Computed design of a minibinder against a YugN-like family protein

The target is a YugN-like family protein, and the chain below may be one domain of it.

Target sequence: MYIENTGVEEVVADLSLLDEIMLKHDLVRAGQWDYERVTYDKKYVIKEGTYYLRVFGFTPDGDVDTRDAIIHLKKPVIGKHYYPHGVEYGEDEHFPEGLVKDCKATLKAVMEDLNQYIQK

The binder is a minibinder of 81 residues.

Starting binder sequence: GNLREYIEEYAKLVKEVIEKFGFDEFKNYLKHLESAKTAEDFELYMWSANMKLGKRMKSYPELREYFEKLREVMRRFEKSQ

Predicted complex (target, then binder):
Amino acid sequence: MYIENTGVEEVVADLSLLDEIMLKHDLVRAGQWDYERVTYDKKYVIKEGTYYLRVFGFTPDGDVDTRDAIIHLKKPVIGKHYYPHGVEYGEDEHFPEGLVKDCKATLKAVMEDLNQYIQK
Amino acid sequence: GNLREYIEEYAKLVKEVIEKFGFDEFKNYLKHLESAKTAEDFELYMWSANMKLGKRMKSYPELREYFEKLREVMRRFEKSQ
Repeated sequence: MYIENTGVEEVVADLSLLDEIMLKHDLVRAGQWDYERVTYDKKYVIKEGTYYLRVFGFTPDGDVDTRDAIIHLKKPVIGKHYYPHGVEYGEDEHFPEGLVKDCKATLKAVMEDLNQYIQK
Repeated sequence: GNLREYIEEYAKLVKEVIEKFGFDEFKNYLKHLESAKTAEDFELYMWSANMKLGKRMKSYPELREYFEKLREVMRRFEKSQ
């Protein structure tokens, strides 16, 4: 499911800042898979299954491995992991209300921390 | 290019990967890619498929050619938006 109206999709910030703030809120950067892209995941292992709060990002300037890479974040999603075929994001998936509430609270806290550094 | 053209180009490469390597999870990504109705949904499953492909490359060096081709389609699509 998409998480709307968080402001996360408007974020443009340094990779090092994002790594620090995201990790503080349990969003771990996934292993590198593309020079230009990152993924931040918060994993939930609950009674109903395994879920991810997922935030993708990219750098238009070429290489995530640079210390000062500038990352543009994408709209956050929640997905359910199904072994072995992967993560499902569809609107017909059931996402527990407590999980969704925690994901939204996590993103709000991320934005509050980021806004201290993303001033005009 | 239009959304349908990008879906067809990306999906063709994913089909080739499935045929050559038999990765089960890519069959599910292919289904979602081909059924995408919006650029946003296409992008979501395109990114997810590419992430999975990247994880496989260490065990399957032959995938690097496909990964680079898929990444180039992703880049062209994203610039067109």

Structures and outcomes alike are computed, not measured: each change in binding reflects how a structure prediction model rates the interface of that variant, and whether any of these designs binds in reality is unknown.

The first design carries one mutation in the binder's helix 4, Arg75 to Tyr. Its predicted affinity stays about level with that of the starting design, which remains the working design. In the starting design, Arg75 packs against the target's Glu36 and forms a salt bridge with it. Tyr75 makes no steady contact with the target, and binder Asn50 loses its hydrogen bond to target Asp34. The result suggests that the Glu36 salt bridge adds little to the predicted binding, perhaps because it lies at the edge of the interface.

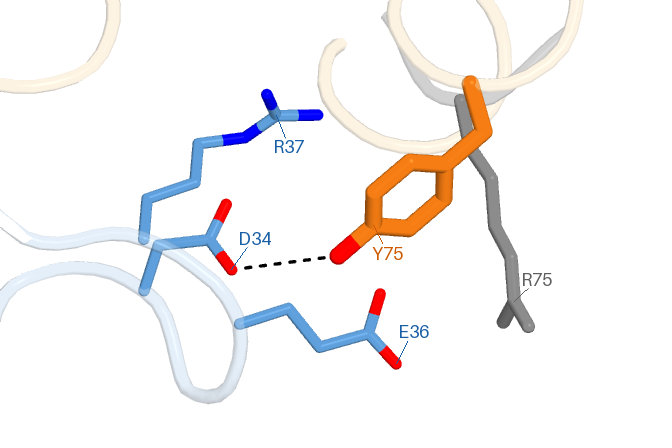
Binder mutation Arg75 to Tyr, with the old side chain in gray, the new one in orange and target residues Asp34, Glu36 and Arg37 in blue. Here and below, any dashes link polar atoms that lie close in one sampled model; only those that persist from model to model count as bonds in the text.

The next design changes Leu44 to Trp in helix 3 of the binder. The variant is predicted to lose affinity for the target, and the working design is kept. Leu44 sits among target residues Tyr2, Phe56, Val77 and Tyr89, a largely hydrophobic group. Trp44 still packs on the first three but no longer on Tyr89. Elsewhere, binder Asn28 and His32 lose their hydrogen bonds to target Glu88, although Asn50 and Lys52 gain new ones. A likely reason is size: the indole may be too large for a place that leucine fills well.

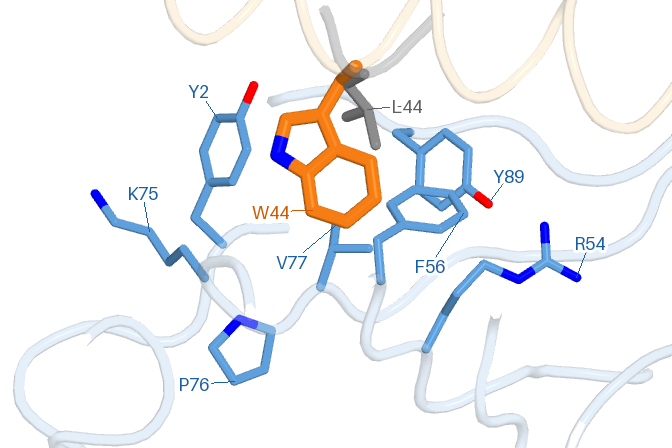
Binder mutation Leu44 to Trp beside target residues Tyr2, Phe56, Val77 and Tyr89.

Next comes Tyr45 to Trp, one position along helix 3. With this mutation, predicted binding is left essentially unchanged, and the working design stands. Tyr45 packs on target Tyr89 and its side chain hydrogen-bonds to the backbone of that residue. Trp45 gives up the hydrogen bond but packs on both Glu88 and Tyr89. The broader aromatic surface may compensate for the lost polar contact, along with the loss of Asn50's hydrogen bond to Asp34 and Phe67's packing on Trp33.

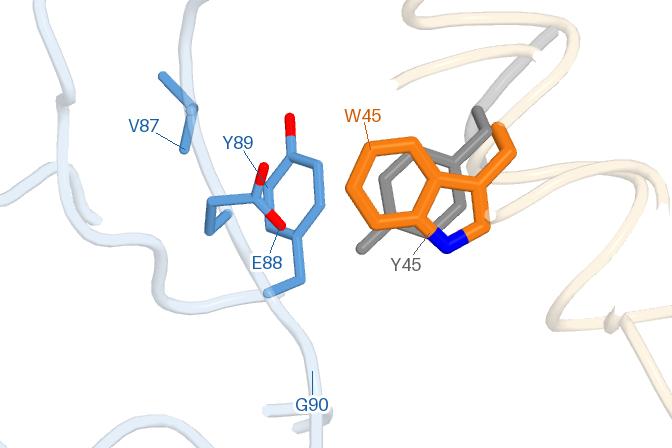
Binder mutation Tyr45 to Trp, shown with target residues Val87, Glu88, Tyr89 and Gly90.

The following design combines three mutations: Glu40 to Ile in helix 3, and Glu68 to Lys and Met74 to Lys in helix 4. Predicted binding worsens greatly, and none of the three is carried forward. In the working design, Glu40 forms a salt bridge with target Lys75 and packs on Tyr2 and Lys75, Met74 packs on target Arg37, and Glu68 makes no steady contact. The model finds no reliable placement for the variant, so its new contacts cannot be read. Losing the charge pair at Lys75 and placing a lysine near Arg37 are both plausible causes, but the mutations are not separated.

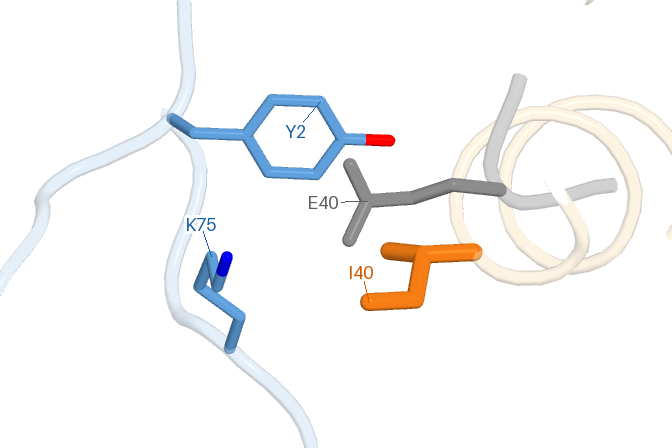
Binder mutation Glu40 to Ile near target residues Tyr2 and Lys75.

Another triple design changes Tyr45 to Leu and Ser48 to Phe in helix 3, and Arg71 to Gln in helix 4. Its affinity probably sinks far below that of the working design, which is retained. Leu45 loses all steady contact with the target, where Tyr45 had held Tyr89. Phe48 replaces a hydrogen bond to Tyr89 with packing on Phe56, Glu88 and Tyr89, while Gln71 exchanges packing on Asp34 and Tyr35 for a hydrogen bond to Asp34. Binder residues Asn28 and His32 also lose contacts with Glu88. The loss of the aromatic ring at position 45 may contribute, but this design alone cannot assign the blame.

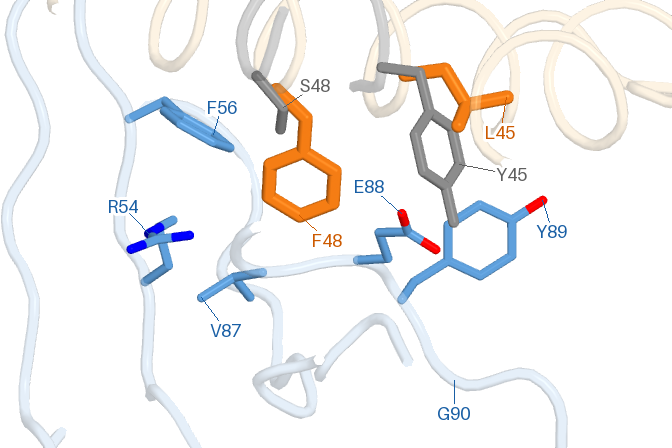
Binder mutations Ser48 to Phe and Tyr45 to Leu, with target residues Arg54, Phe56, Val87, Glu88, Tyr89 and Gly90.

The next design brings together Asp24 to Gln in helix 2, Leu44 to Asp in helix 3 and Arg71 to Asn in helix 4. Target binding is predicted to be severely diminished, and the working design does not change. Asp24 makes no steady contact to begin with, whereas Leu44 packs on Tyr2, Phe56, Val77 and Tyr89, and Arg71 packs on Asp34 and Tyr35. Again the variant has no dependable modelled pose. A charged aspartate is poorly suited to the hydrophobic surroundings of position 44, which may explain much of the loss, though the other mutations cannot be excluded.

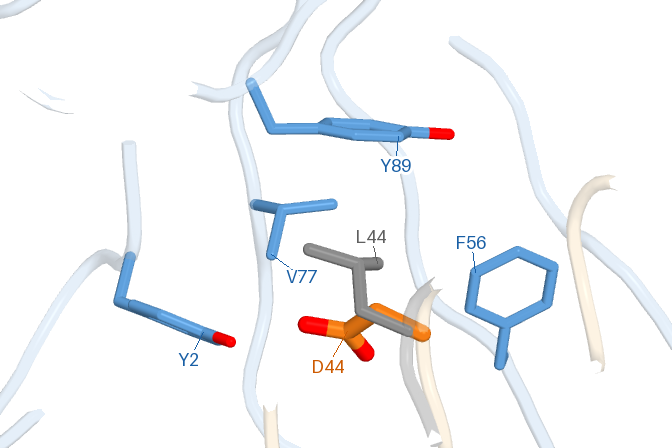
Binder mutation Leu44 to Asp, laid onto the earlier design's pose, with target residues Tyr2, Phe56, Val77 and Tyr89.

Position 44 changes again in a design with Asn28 to Gly in helix 2, Leu44 to Gln in helix 3 and Phe67 to Tyr in helix 4. Binding is predicted to worsen by a large margin, so all three mutations are dropped. Asn28 packs on target His85 and hydrogen-bonds to Glu88, and Phe67 packs on Trp33 and Asp34. The model cannot place this variant with confidence either. Glutamine is uncharged but still polar, and it may suit the greasy site at position 44 poorly; the loss of Asn28's side chain is another possible cause.

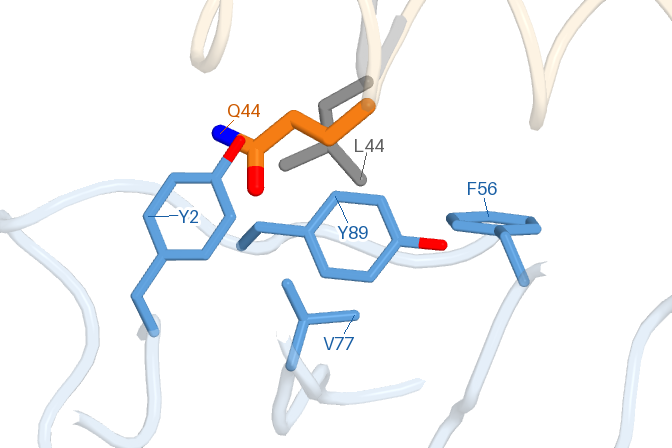
Binder mutation Leu44 to Gln, with target residues Tyr2, Phe56, Val77 and Tyr89.

The next design tests Ser48 to Phe in helix 3 by itself. The variant is expected to lose affinity for the target, and serine stays in the working design. Ser48 hydrogen-bonds to target Tyr89, while Phe48 packs on Phe56 and Tyr89 instead. At the same time, binder Tyr45 stops packing on Tyr89, His32 stops packing on Glu88, and Asn50 loses its hydrogen bond to Asp34. The bulky ring seems to gain its own contacts at the expense of its neighbours'.

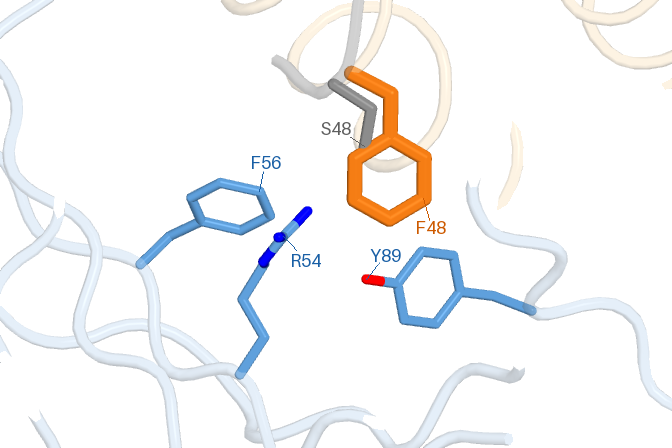
Binder mutation Ser48 to Phe beside target residues Arg54, Phe56 and Tyr89.

Met74 to Leu, in helix 4, is the sole mutation of the next design. Its affinity probably rises above that of the working design, and Leu74 is carried forward. Both side chains pack on target Arg37, so the direct contact hardly changes. The backbone of binder Asp41 gains a hydrogen bond to Tyr2, while Asn50 loses its bond to Asp34. Leucine is less flexible than methionine and may hold its place against Arg37 at a lower cost, but the contacts do not establish this.

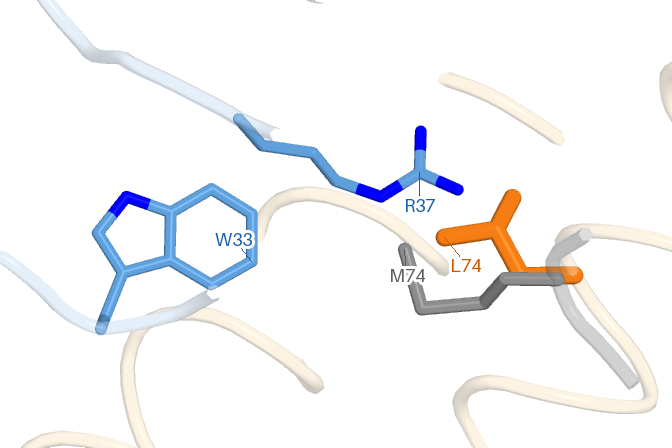
Binder mutation Met74 to Leu, with target residues Trp33 and Arg37.

On this new background, a design combines Trp47 to Phe in helix 3 with Arg75 to Asn and Glu78 to Tyr in helix 4. Predicted binding is roughly preserved, and the working design, with Leu74, remains in place. Trp47 packs on Trp33, Arg37, Phe56, Gly57, Phe58 and Lys74 of the target; the smaller Phe47 keeps only Arg37, Phe56 and Phe58. Asn75 loses the salt bridge with Glu36, and Tyr78 trades one with Arg37 for packing on Phe58 and Lys74. Losses and gains may offset one another, so the level result does not show that each mutation is harmless.

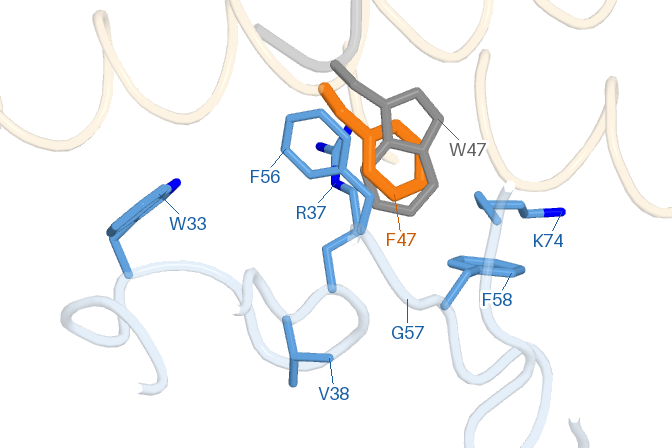
Binder mutation Trp47 to Phe among target residues Trp33, Arg37, Phe56, Gly57, Phe58 and Lys74.

The next design returns to position 74 with Leu74 to Val. When this mutation is introduced, predicted binding is weakened, and leucine is kept. Leu74 packs on target Arg37, but Val74 hardly reaches it, and binder Trp47 loses its packing on Trp33. Valine is shorter than leucine, which probably accounts for the weaker contact.

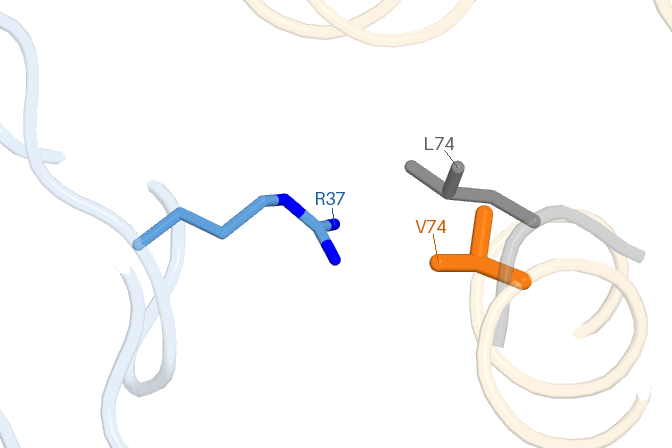
Binder mutation Leu74 to Val near target residue Arg37.

Glu25 to Asp, in helix 2, is next. The variant is predicted to gain a great deal of affinity for the target, and Asp25 joins the working design. Glu25 packs on target His85, and Asp25 packs on the adjacent Pro84. The side chains of binder Tyr29 and Lys52 gain hydrogen bonds to the backbones of Val87 and Pro84, while Asn28 loses its bond to Glu88. The mutation keeps the negative charge and shortens the side chain, which may let this helix settle better against the loop, although these contacts do not fully explain so large a gain.

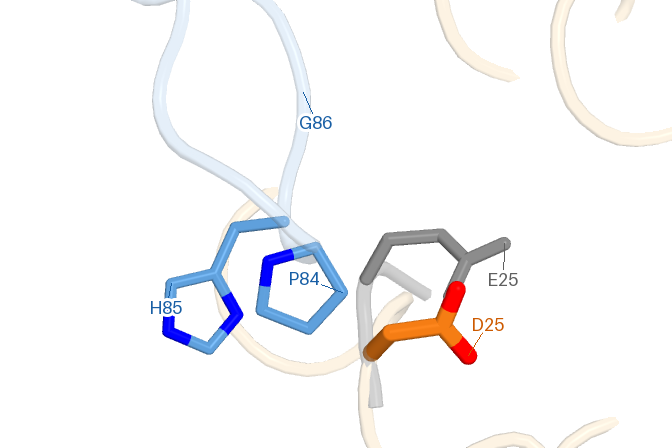
Binder mutation Glu25 to Asp, with target residues Pro84, His85 and Gly86.

The following design replaces Glu78 with Arg in helix 4. Its affinity probably falls below that of the working design, and Glu78 is retained. Glu78 forms salt bridges with target Arg37 and Lys74; Arg78 packs on Phe58 instead. Binder Trp47 and Asn50 also stop packing on Trp33. The simplest reading is charge: an arginine cannot pair with two positive residues and is likely to be repelled by them.

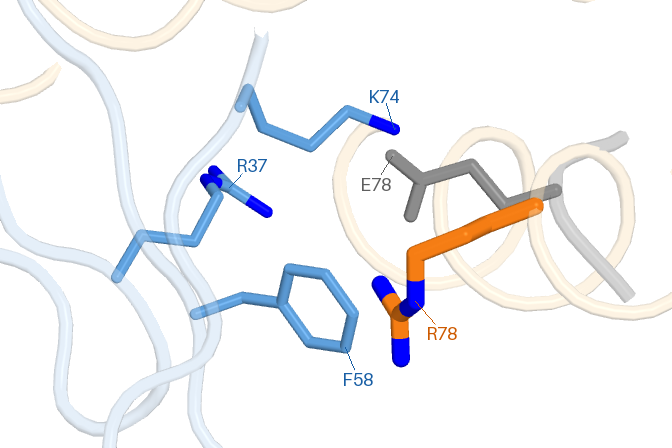
Binder mutation Glu78 to Arg, with target residues Arg37, Phe58 and Lys74.

Ser48 to Asp, in helix 3, is the single mutation of the next design. Predicted binding worsens, and serine remains in the working design. Yet Asp48 keeps the hydrogen bond to target Tyr89, packs on that residue and adds a salt bridge with Arg54. Against this, the side chains of binder Tyr45 and Tyr29 lose their hydrogen bonds to the backbones of Tyr89 and Val87, and Asp25 shifts its packing from Pro84 to His85. These losses may outweigh the new charge pair, but the contacts leave the result only partly explained.

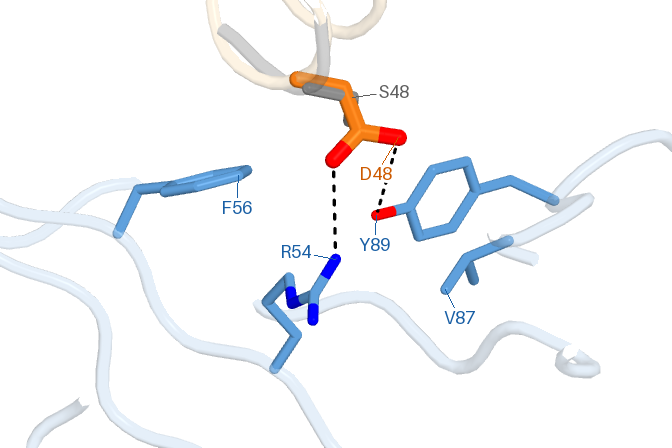
Binder mutation Ser48 to Asp, with target residues Arg54, Phe56, Val87 and Tyr89.

The same mutation reappears in a design with Tyr29 to Lys in helix 2 and Ser48 to Asp and Lys55 to Phe in helix 3. Here binding is predicted to improve, and all three mutations enter the working design. Asp48 again pairs with target Arg54 and bonds to Tyr89. Lys29 only grazes His85 and Val87, giving up Tyr29's hydrogen bond, whereas Phe55 packs on Gly31 and Trp33, which Lys55 scarcely met. Since Ser48 to Asp alone is predicted to weaken binding, the gain depends on its partners; the aromatic contact of Phe55 with Trp33 is a plausible source, but it is not isolated.

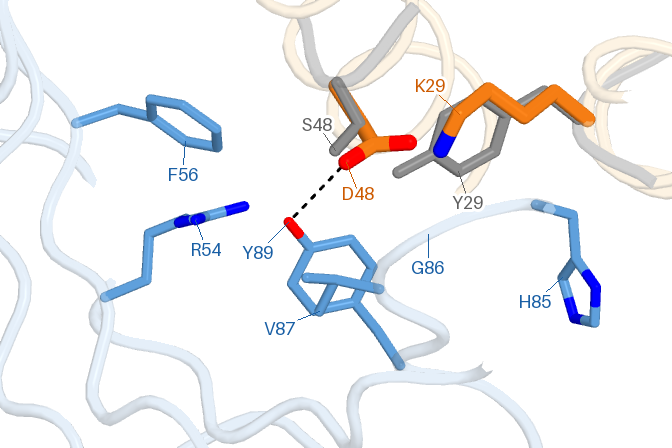
Binder mutations Ser48 to Asp and Tyr29 to Lys, with target residues Arg54, Phe56, His85, Gly86, Val87 and Tyr89.

A further design combines Lys29 to Leu in helix 2, Phe55 to Ile in helix 3 and Glu78 to Arg in helix 4. The target binding is predicted to be greatly diminished, and the working design is left as it was. Leu29 has no steady contact, Ile55 keeps Trp33 but loses Gly31, and Arg78 exchanges the salt bridges with Arg37 and Lys74 for one with Glu36 and packing on Phe58. Binder Asn28 also loses its contacts with His85. The reversed charge at position 78 probably contributes, as it is unfavorable alone, but the shares of the other two are unknown.

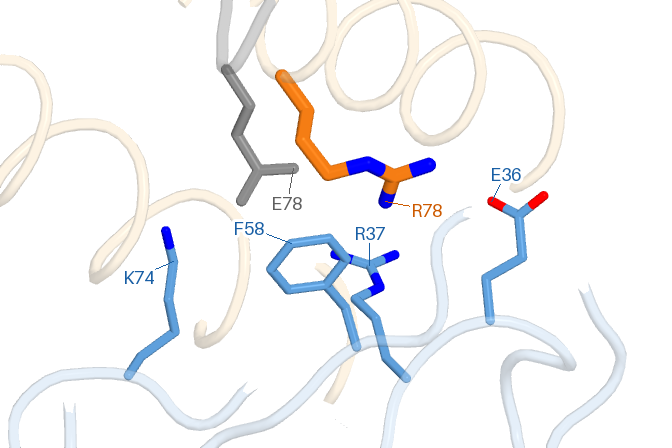
Binder mutation Glu78 to Arg, with target residues Glu36, Arg37, Phe58 and Lys74.

The best design overall is therefore the one carrying Glu25 to Asp, Tyr29 to Lys, Ser48 to Asp, Lys55 to Phe and Met74 to Leu. Its predicted binding is far better than that of the starting design, and its modelled interface is confident.

Final binder sequence: GNLREYIEEYAKLVKEVIEKFGFDDFKNKLKHLESAKTAEDFELYMWDANMKLGFRMKSYPELREYFEKLREVLRRFEKSQ

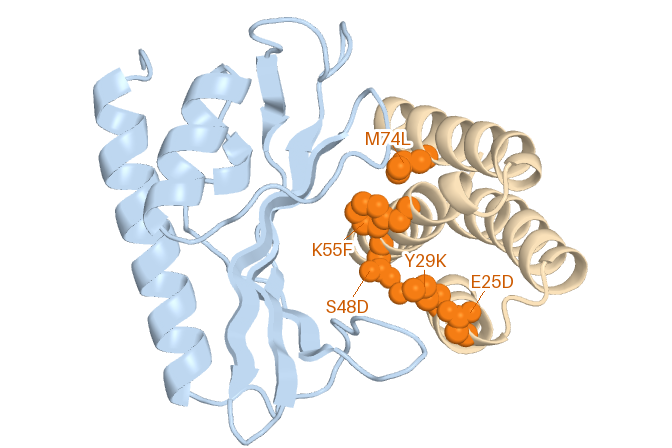
The whole final complex, with the target in pale blue, the binder in pale orange and the side chains that differ from the start as orange spheres.

Taken together, the predictions favor a binder whose helix 3 carries a hydrophobic centre framed by well-placed charges. Position 44 calls for a leucine against target Tyr2, Phe56, Val77 and Tyr89: tryptophan is unfavorable there by itself, and aspartate and glutamine occur only in designs that fail badly in combination. Trp47 makes the broadest contact, although phenylalanine is tolerated in one combination. An aromatic residue seems useful at position 45, and perhaps at position 55 near Trp33. Position 74 favors leucine over both methionine and the shorter valine. Near Arg37 and Lys74, position 78 favors glutamate over arginine, and Glu40 and Glu43 offer similar charge pairs to Lys75 and Lys74. At position 25, the shorter aspartate is strongly preferred to glutamate beside the Pro84 and His85 loop. Position 48 depends on context: phenylalanine is unfavorable alone, and aspartate helps only in company with the changes at positions 29 and 55. Position 75 appears tolerant. What the predictions advise against is polar or oversized side chains at position 44, positive charge facing Arg37 and Lys74, and the assumption that a new contact is worth more than the neighbouring contacts it displaces.